The starting design was a 121-residue nanobody, modelled with all three of its CDR loops against an archaeal DUF4258 domain-containing protein.

Target sequence: MNKDIQFTKHASNMLKERKLTRKLIIDSIKTPDFREDGDGGIWYAIKKVGPRFLRVVISGKKKPYKVVTIYYDRRLRILNGKKETKK

Starting nanobody: QVQLQESGGGLEQPGGSLRLSCATSGVILLILGKGWYRQAPGKQRELVATFDIGGYTHYADFVEGRFTISRDNAKNTVYLQMNGLRPEDTAVYYCHADVFLSRTFDEVDYWGQGTQVTVSS

In silico complex, binder last:
């Protein structure tokens, strides 16, 4: 059991709805393809999953992390080895 | 602190249209989901349509393509365009938001006061 990462009710629902495993999310947090900082102690772990980019929204800069939500970010792509948001 | 303000309800004839609006204000960090529920007299509150932060929408089966949910993120506002109104759509429509608060770093559900939609028979 990984006590370093907790999931909100919303995030747990997203796992079920999008058929994502807790293992994938934990791995995405530990070894993201990209990391972004957000406001208010939020950060993002971004992981390429097939042709899509999984965005994991995390609260907490140190363990234990709280996974706030998870979704495929349809606007992201990689261009020349750098992340780019499509319009 | 967090407030949901609905507007746009009213009386309409069968086949008519209404547009509901719901603005969210207050100190929040993320809106995880937002949308509409309804409650007719003597019935349980039921989901109508929701948006989540990832851009996914969910509609109840009874909507049958007649309602469209949309949003304006700059205004923290969600809309419900209701077309093809039927008498059975008569209900109080409630705005709902699932938010992650900046002050407590916790997930909280908020509800509006409701707006009456009445479709004559």
């Amino acid at each position: 059991m990984n006590k370093d990462i907790q999931f909100t009710k919303h995030a747990s629902n997203m796992l079920k709805e999008r058929k994502l495993t807790r293992k994938l999310i934990i791995d995405s947090i530990k070894t993201p393809d990209f990391r972004e900082d957000g406001d208010g102690g939020i950060w993002y772990a971004i992981k390429k999953v097939g042709p899509r980019f999984l965005r994991v929204v995390i609260s907490g800069k140190k363990k234990p992390y709280k996974v706030v939500t998870i979704y495929y970010d349809r606007r992201l792509r990689i261009l020349n080895g750098k992340k780019e948001t499509k319009k | 602190q967090v407030q949901l303000q609905e507007s746009g309800g009213g009386l309409e004839q069968p086949g008519g249209s209404l547009r509901l609006s719901c603005a969210t204000s207050g100190v929040i960090l993320l809106i995880l989901g937002k949308g509409w529920y309804r409650q007719a007299p003597g019935k349980q509150r039921e989901l109508v349509a929701t948006f989540d932060i990832g851009g996914y929408t969910h509609y109840a089966d009874f909507v049958e393509g007649r309602f469209t949910i949309s949003r304006d993120n700059a205004k923290n506002t969600v809309y419900l365009q209701m077309n093809g109104l039927r008498p059975e759509d008569t209900a109080v429509y409630y705005c709902h938001a699932d938010v992650f608060l900046s002050r407590t770093f916790d997930e909280v559900d908020y509800w509006g006061q409701g707006t009456q939609v009445t479709v004559s028979s």

Numbering runs sequentially along each chain and follows no antibody scheme. The structures and binding effects described here were computed, not measured.

From CDR1, L32 lay across the target's helix residue H10 and strand residues V68 and T69. From CDR2, D52 formed a salt bridge with target R18 while sitting near the like-charged E17, and I53 and Y56 made side-chain contacts nearby. From CDR3, F100 rested on the target's strands, and E107 hydrogen-bonded to the backbone of target K9 and H10.

## Round 1: CDR2 and CDR3 together

The first round combined G54→W, Y56→D, F100→V and F105→D. G54 and F105 had made backbone hydrogen bonds to target R74 and K66, respectively. Y56 had leaned on target R18, and F100 had covered target I42, S59, K66 and V68.

The variant underperformed the starting design in silico by a wide margin, and no reliable binding mode emerged. Lost aromatic surface or crowding by the tryptophan could have contributed, but the effects could not be separated.

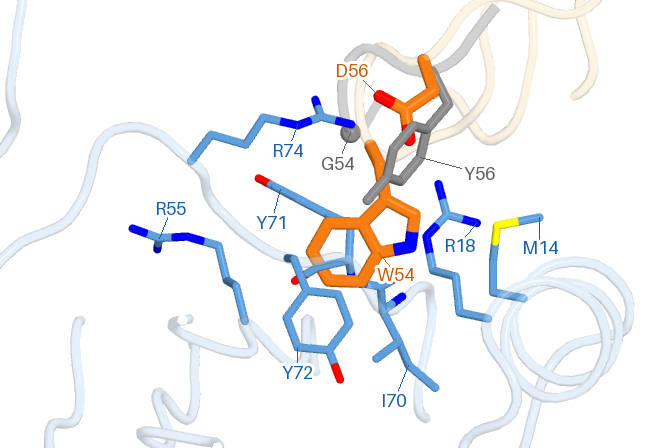
G54→W and Y56→D laid onto the earlier pose near target R18, Y71, Y72 and R74, with old side chains gray, new ones orange and target residues blue. These views use one predicted model apiece and draw its polar contacts as dashes; the text follows the consensus of the predictions, so the two can differ.

## Round 2: Proline at position 32

L32→P replaced the leucine that contacted target H10, V68 and T69 and whose backbone hydrogen-bonded to H10.

In silico, this change underperformed severely, leaving the nanobody's placement uncertain. Proline lacks an amide hydrogen, restricts the backbone and has less reach than leucine, so it probably disturbed both the loop and its fit.

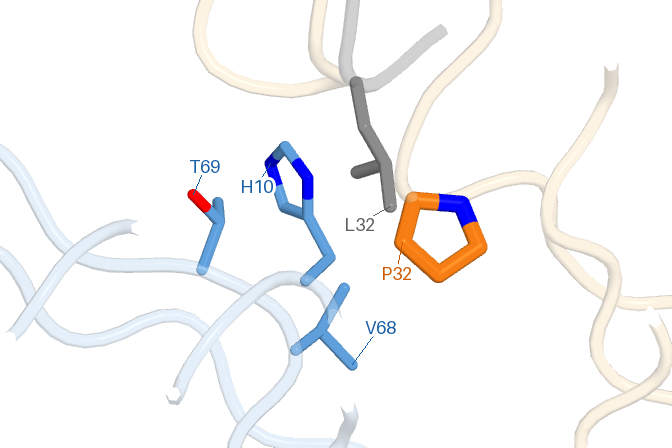
L32→P beside target H10, V68 and T69.

## Round 3: Positions 32 and 105

L32→R altered the same leucine, and F105→H replaced the residue whose backbone bonded to target K66.

The pair greatly underperformed the starting design in silico, again without a trustworthy pose. A long, charged side chain plausibly suited the partly nonpolar site around target V68 poorly, although the histidine may have shared the blame.

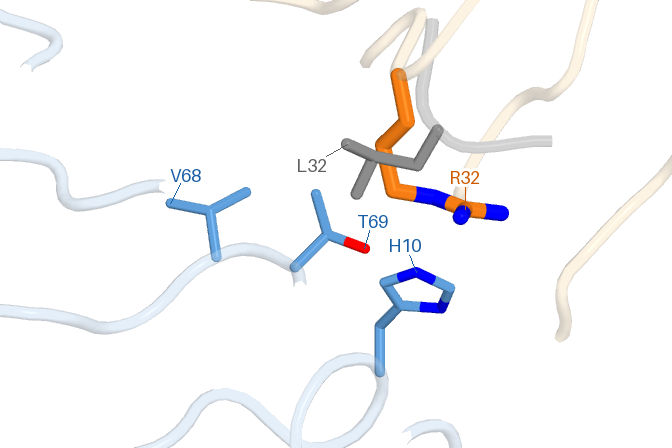
L32→R with target H10, V68 and T69.

## Round 4: Changes in every loop

L29→S, I53→L, Y56→S and F100→L came together. L29 had touched target D39, G40 and I42, and I53 had met target T69 and Y71. Y56 and F100 still held their original places on target R18 and the strands.

This combination underperformed heavily in silico, and its pose could not be settled. Most of the changes shrank a contacting side chain, so the combined loss of buried surface was a likely cause.

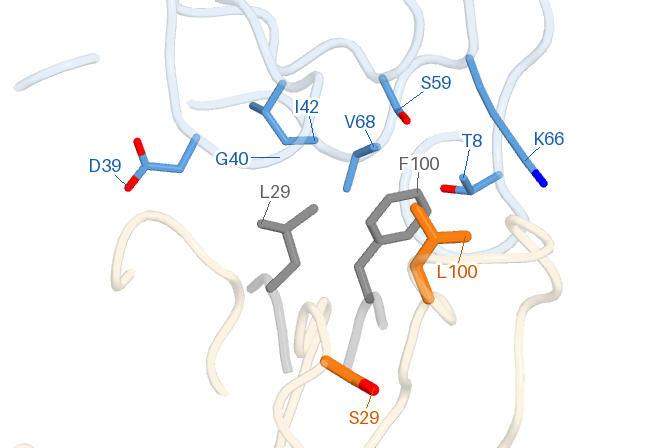
F100→L and L29→S among target T8, D39, G40, I42, S59, K66 and V68.

## Round 5: Arginine at position 105

F105→R exchanged an aromatic side chain for a basic one, at a position whose only steady contact had been the backbone bond to target K66.

The variant outperformed the starting design in silico and became the current lead. R105 kept that bond and added hydrogen bonds to the backbone of target S59 and P64. Elsewhere, F100 reached target T8, while E107 lost its packing against target H10. Arginine's long reach and hydrogen-bond donors probably let it use backbone carbonyls that phenylalanine could not.

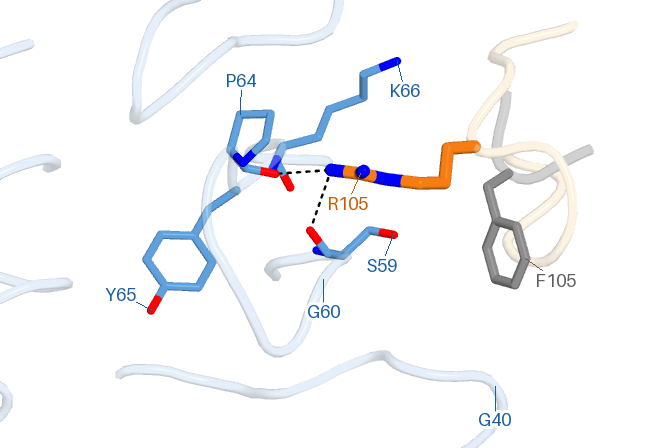
F105→R near target S59, P64, Y65 and K66.

## Round 6: Positions 58 and 102

H58→K changed a CDR2 residue with no consistent target contact, and S102→L changed a CDR3 residue that only grazed target G40 and I42.

Together they outperformed the current lead in silico and were carried forward. K58 formed a salt bridge with target E17, and L102 settled against target I42, which F100 left. D98 gained a hydrogen bond to target H10, while L32 lost its own bond to H10 and its contact with target T69. Charge pairing and nonpolar contact were both plausible benefits, but neither change was tested alone.

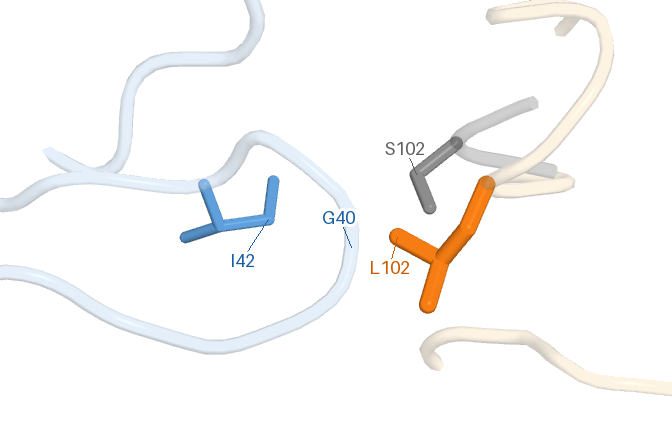
S102→L beside target G40 and I42.

## Round 7: Glutamate at position 57

T57→E placed a negative charge on a CDR2 residue that had no lasting contact with the target.

It performed on a par with the current lead in silico and was not kept. E57 found no steady partner either, which suggested that the position contributed little to the interface.

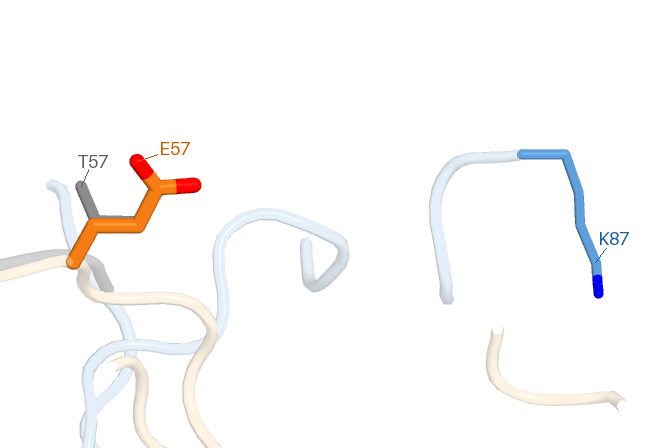
T57→E with target K87.

## Round 8: Isoleucine at position 33

G33→I added a branched side chain to CDR1, where the glycine had made no steady target contact.

The in silico result was essentially unchanged, so the current lead stood. I33 lay against target H10, but D98 lost its hydrogen bond to that histidine. One interaction may simply have offset the other.

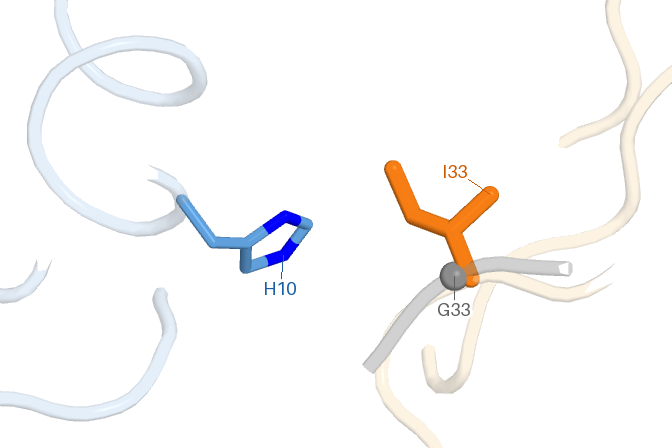
G33→I next to target H10.

## Round 9: Histidine at position 98

D98→H replaced the CDR3 aspartate that hydrogen-bonded to target H10.

This variant roughly matched the current lead in silico and was set aside. H98 rested against H10 without the hydrogen bond. L32 regained target T69 and E107 reached target T8, but L30, I53 and Y56 each lost an interaction. The interface seemed to have rearranged without net benefit.

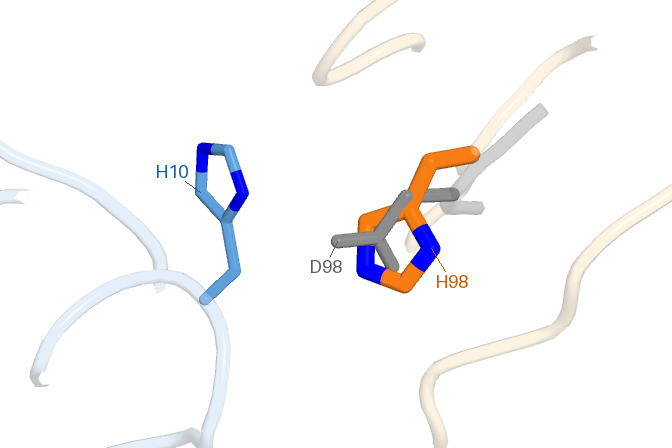
D98→H next to target H10.

## Round 10: Positions 33, 56, 98 and 100

G33→Q, Y56→I, D98→N and F100→Y were combined. G33 had no steady partner, and D98 bonded to target H10. Y56 now contacted target R18 and Y71 and hydrogen-bonded to the backbone of target Y72, while F100 covered target T8, S59, K66 and V68.

The set underperformed the current lead in silico. N98 preserved the bond to H10, which Q33 only brushed. Y100 kept the phenylalanine's contacts, reached target I42 and hydrogen-bonded to S59. I56, however, retained just a glancing contact with R18, making loss of the tyrosine the likeliest cause, though an unproven one.

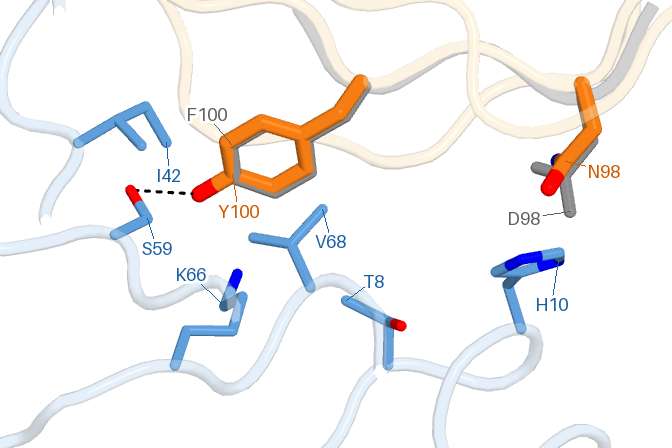
F100→Y and D98→N with target T8, H10, I42, S59, K66 and V68.

## Round 11: CDR1 and position 98

I28→G, L29→V and G33→I altered CDR1 residues that had no steady target contact in the current lead. Alongside them, D98→Y replaced the hydrogen-bond partner of target H10.

The combination outperformed the current lead in silico, and all four changes were adopted. I33 and Y98 both pressed against H10, while G28 and V29 stayed unengaged. L32 recovered target T69 and E107 met target T8, although L30, I53 and E107 each gave up a contact and R105 came near the like-charged target K66.

Enclosing the histidine ring with aliphatic and aromatic side chains may have helped. Since G33→I alone had been neutral, the gain appeared to need at least one of its companions.

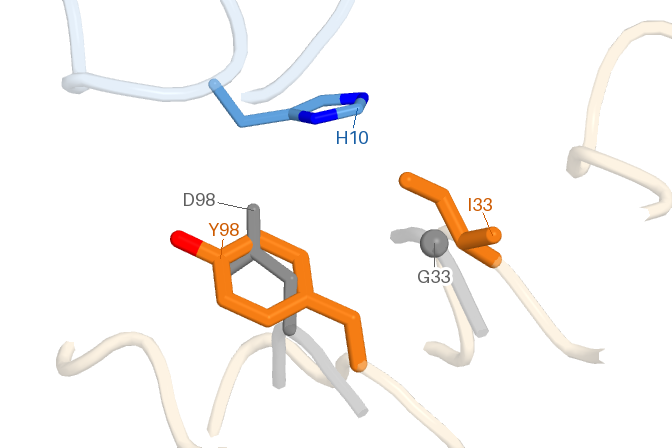
D98→Y and G33→I around target H10.

## Round 12: Positions 30 and 56

L30→N changed a residue that lightly touched target V57 and V68. Y56→R replaced the tyrosine that lay against target R18 and R74 and bonded to the backbone of target Y72.

In silico, the pair fell far short, underperforming the current lead and yielding no dependable pose. A positive charge beside the target's arginines was probably unfavorable, though the polar N30 could also have mattered.

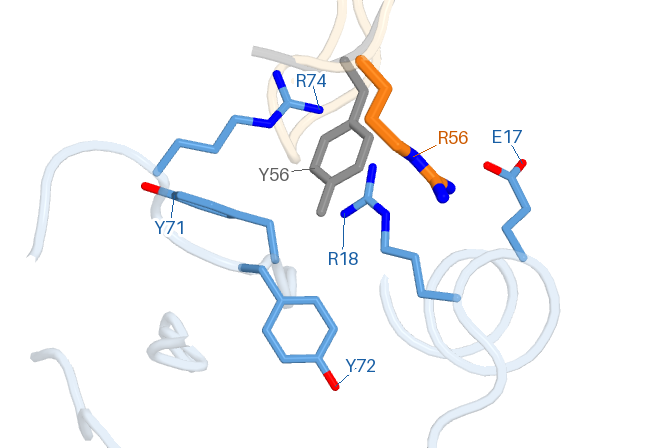
Y56→R laid onto the earlier pose near target E17, R18, Y71, Y72 and R74.

## Round 13: Positions 54 and 56

G54→M enlarged a residue that skimmed target Y71, Y72 and R74, and Y56→Q removed the ring lying against target R18 and R74.

The variant underperformed the current lead in silico. M54 made fuller contact with Y71 and Y72, but Q56 scarcely reached R18, and K58 lost its salt bridge to target E17. The methionine may have displaced the loop, or glutamine may have failed to replace the tyrosine's flat face and hydrogen bond.

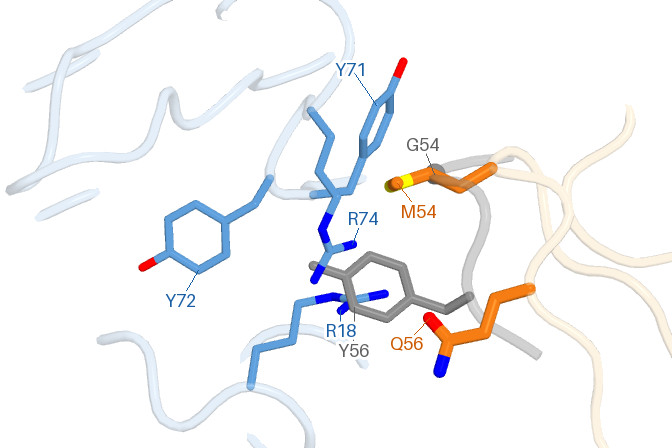
G54→M and Y56→Q with target R18, Y71, Y72 and R74.

## Round 14: Phenylalanine at position 32

L32→F put a larger nonpolar side chain where leucine contacted target H10, V68 and T69.

It underperformed the current lead sharply in silico. F32 kept V68 and T69, but both it and I33 lost H10, while Y98 gained contacts with V68. Taken with the proline and arginine variants, this suggested that the site needed leucine's size and shape as well as its hydrophobicity.

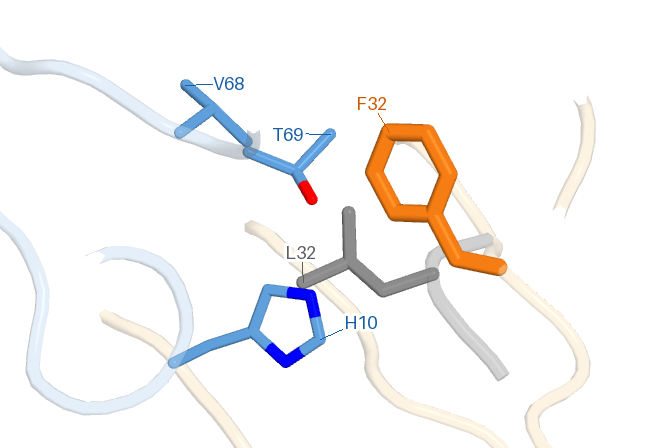
L32→F beside target H10, V68 and T69.

## Round 15: Isoleucine at position 100

F100→I replaced the ring spanning target S59, K66 and V68 with a smaller, branched side chain.

The change underperformed in silico, leaving the current lead in place. I100 retained only V68. Despite some new contacts elsewhere, L32 lost target T69, and R105 lost a hydrogen bond to S59 and its backbone bond to K66. The broad ring probably both covered the strands and helped position the rest of CDR3.

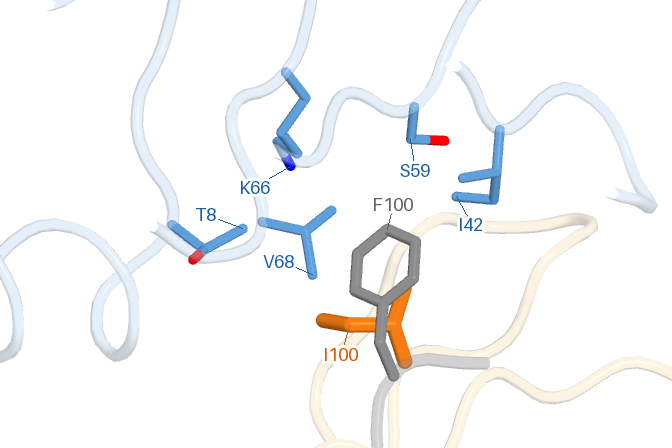
F100→I with target T8, I42, S59, K66 and V68.

## Round 16: Phenylalanine at position 55

G55→F added a ring to a CDR2 residue whose backbone hydrogen-bonded to target R74.

The variant was level with the current lead in silico and was not retained. F55 lay against target R75 and no longer made the bond to R74, apparently an even exchange.

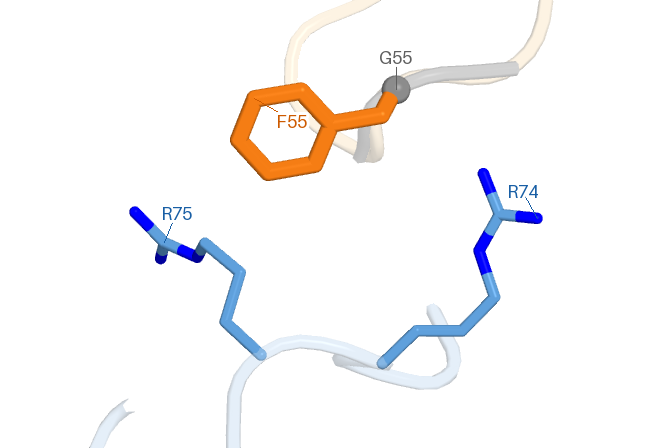
G55→F near target R74 and R75.

## The resulting design

The best design overall came from round 11 and carried I28→G, L29→V, G33→I, H58→K, D98→Y, S102→L and F105→R. It far outperformed the starting design in silico, and its interface was predicted with confidence.

Final nanobody: QVQLQESGGGLEQPGGSLRLSCATSGVGVLILIKGWYRQAPGKQRELVATFDIGGYTKYADFVEGRFTISRDNAKNTVYLQMNGLRPEDTAVYYCHAYVFLLRTRDEVDYWGQGTQVTVSS

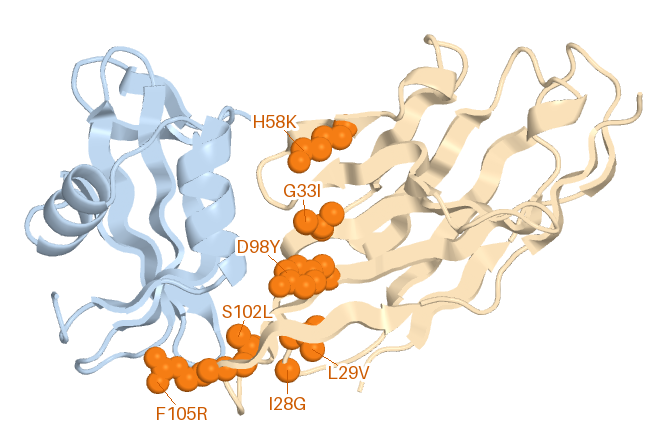
The final complex, with the target pale blue, the nanobody pale orange and side chains that differ from the start shown as orange spheres.

The predictions favored leucine at binder position 32, bridging target H10, V68 and T69, and an aromatic ring at 100, across target S59, K66 and V68. They also favored arginine at 105, bonded to the backbone of target S59 and P64. Changes tested alone supported each of these preferences.

Other preferences rested on combined changes. These were I33 and Y98 against target H10, nonpolar L102 on target I42, basic K58 opposite target E17, and Y56 against target R18 and R74. Every variant lacking that tyrosine underperformed, though all carried other changes. Acidic D52 at target R18 and E107 at the backbone of target K9 and H10 remained in the interface but were never varied.

The predictions argued against proline, phenylalanine and probably arginine at 32, against smaller aliphatic residues at 100, and against replacing the ring at 56, whether with a charged or a neutral side chain. They offered little reward for changes at 55 or 57, or for a new contact that merely displaced an existing one.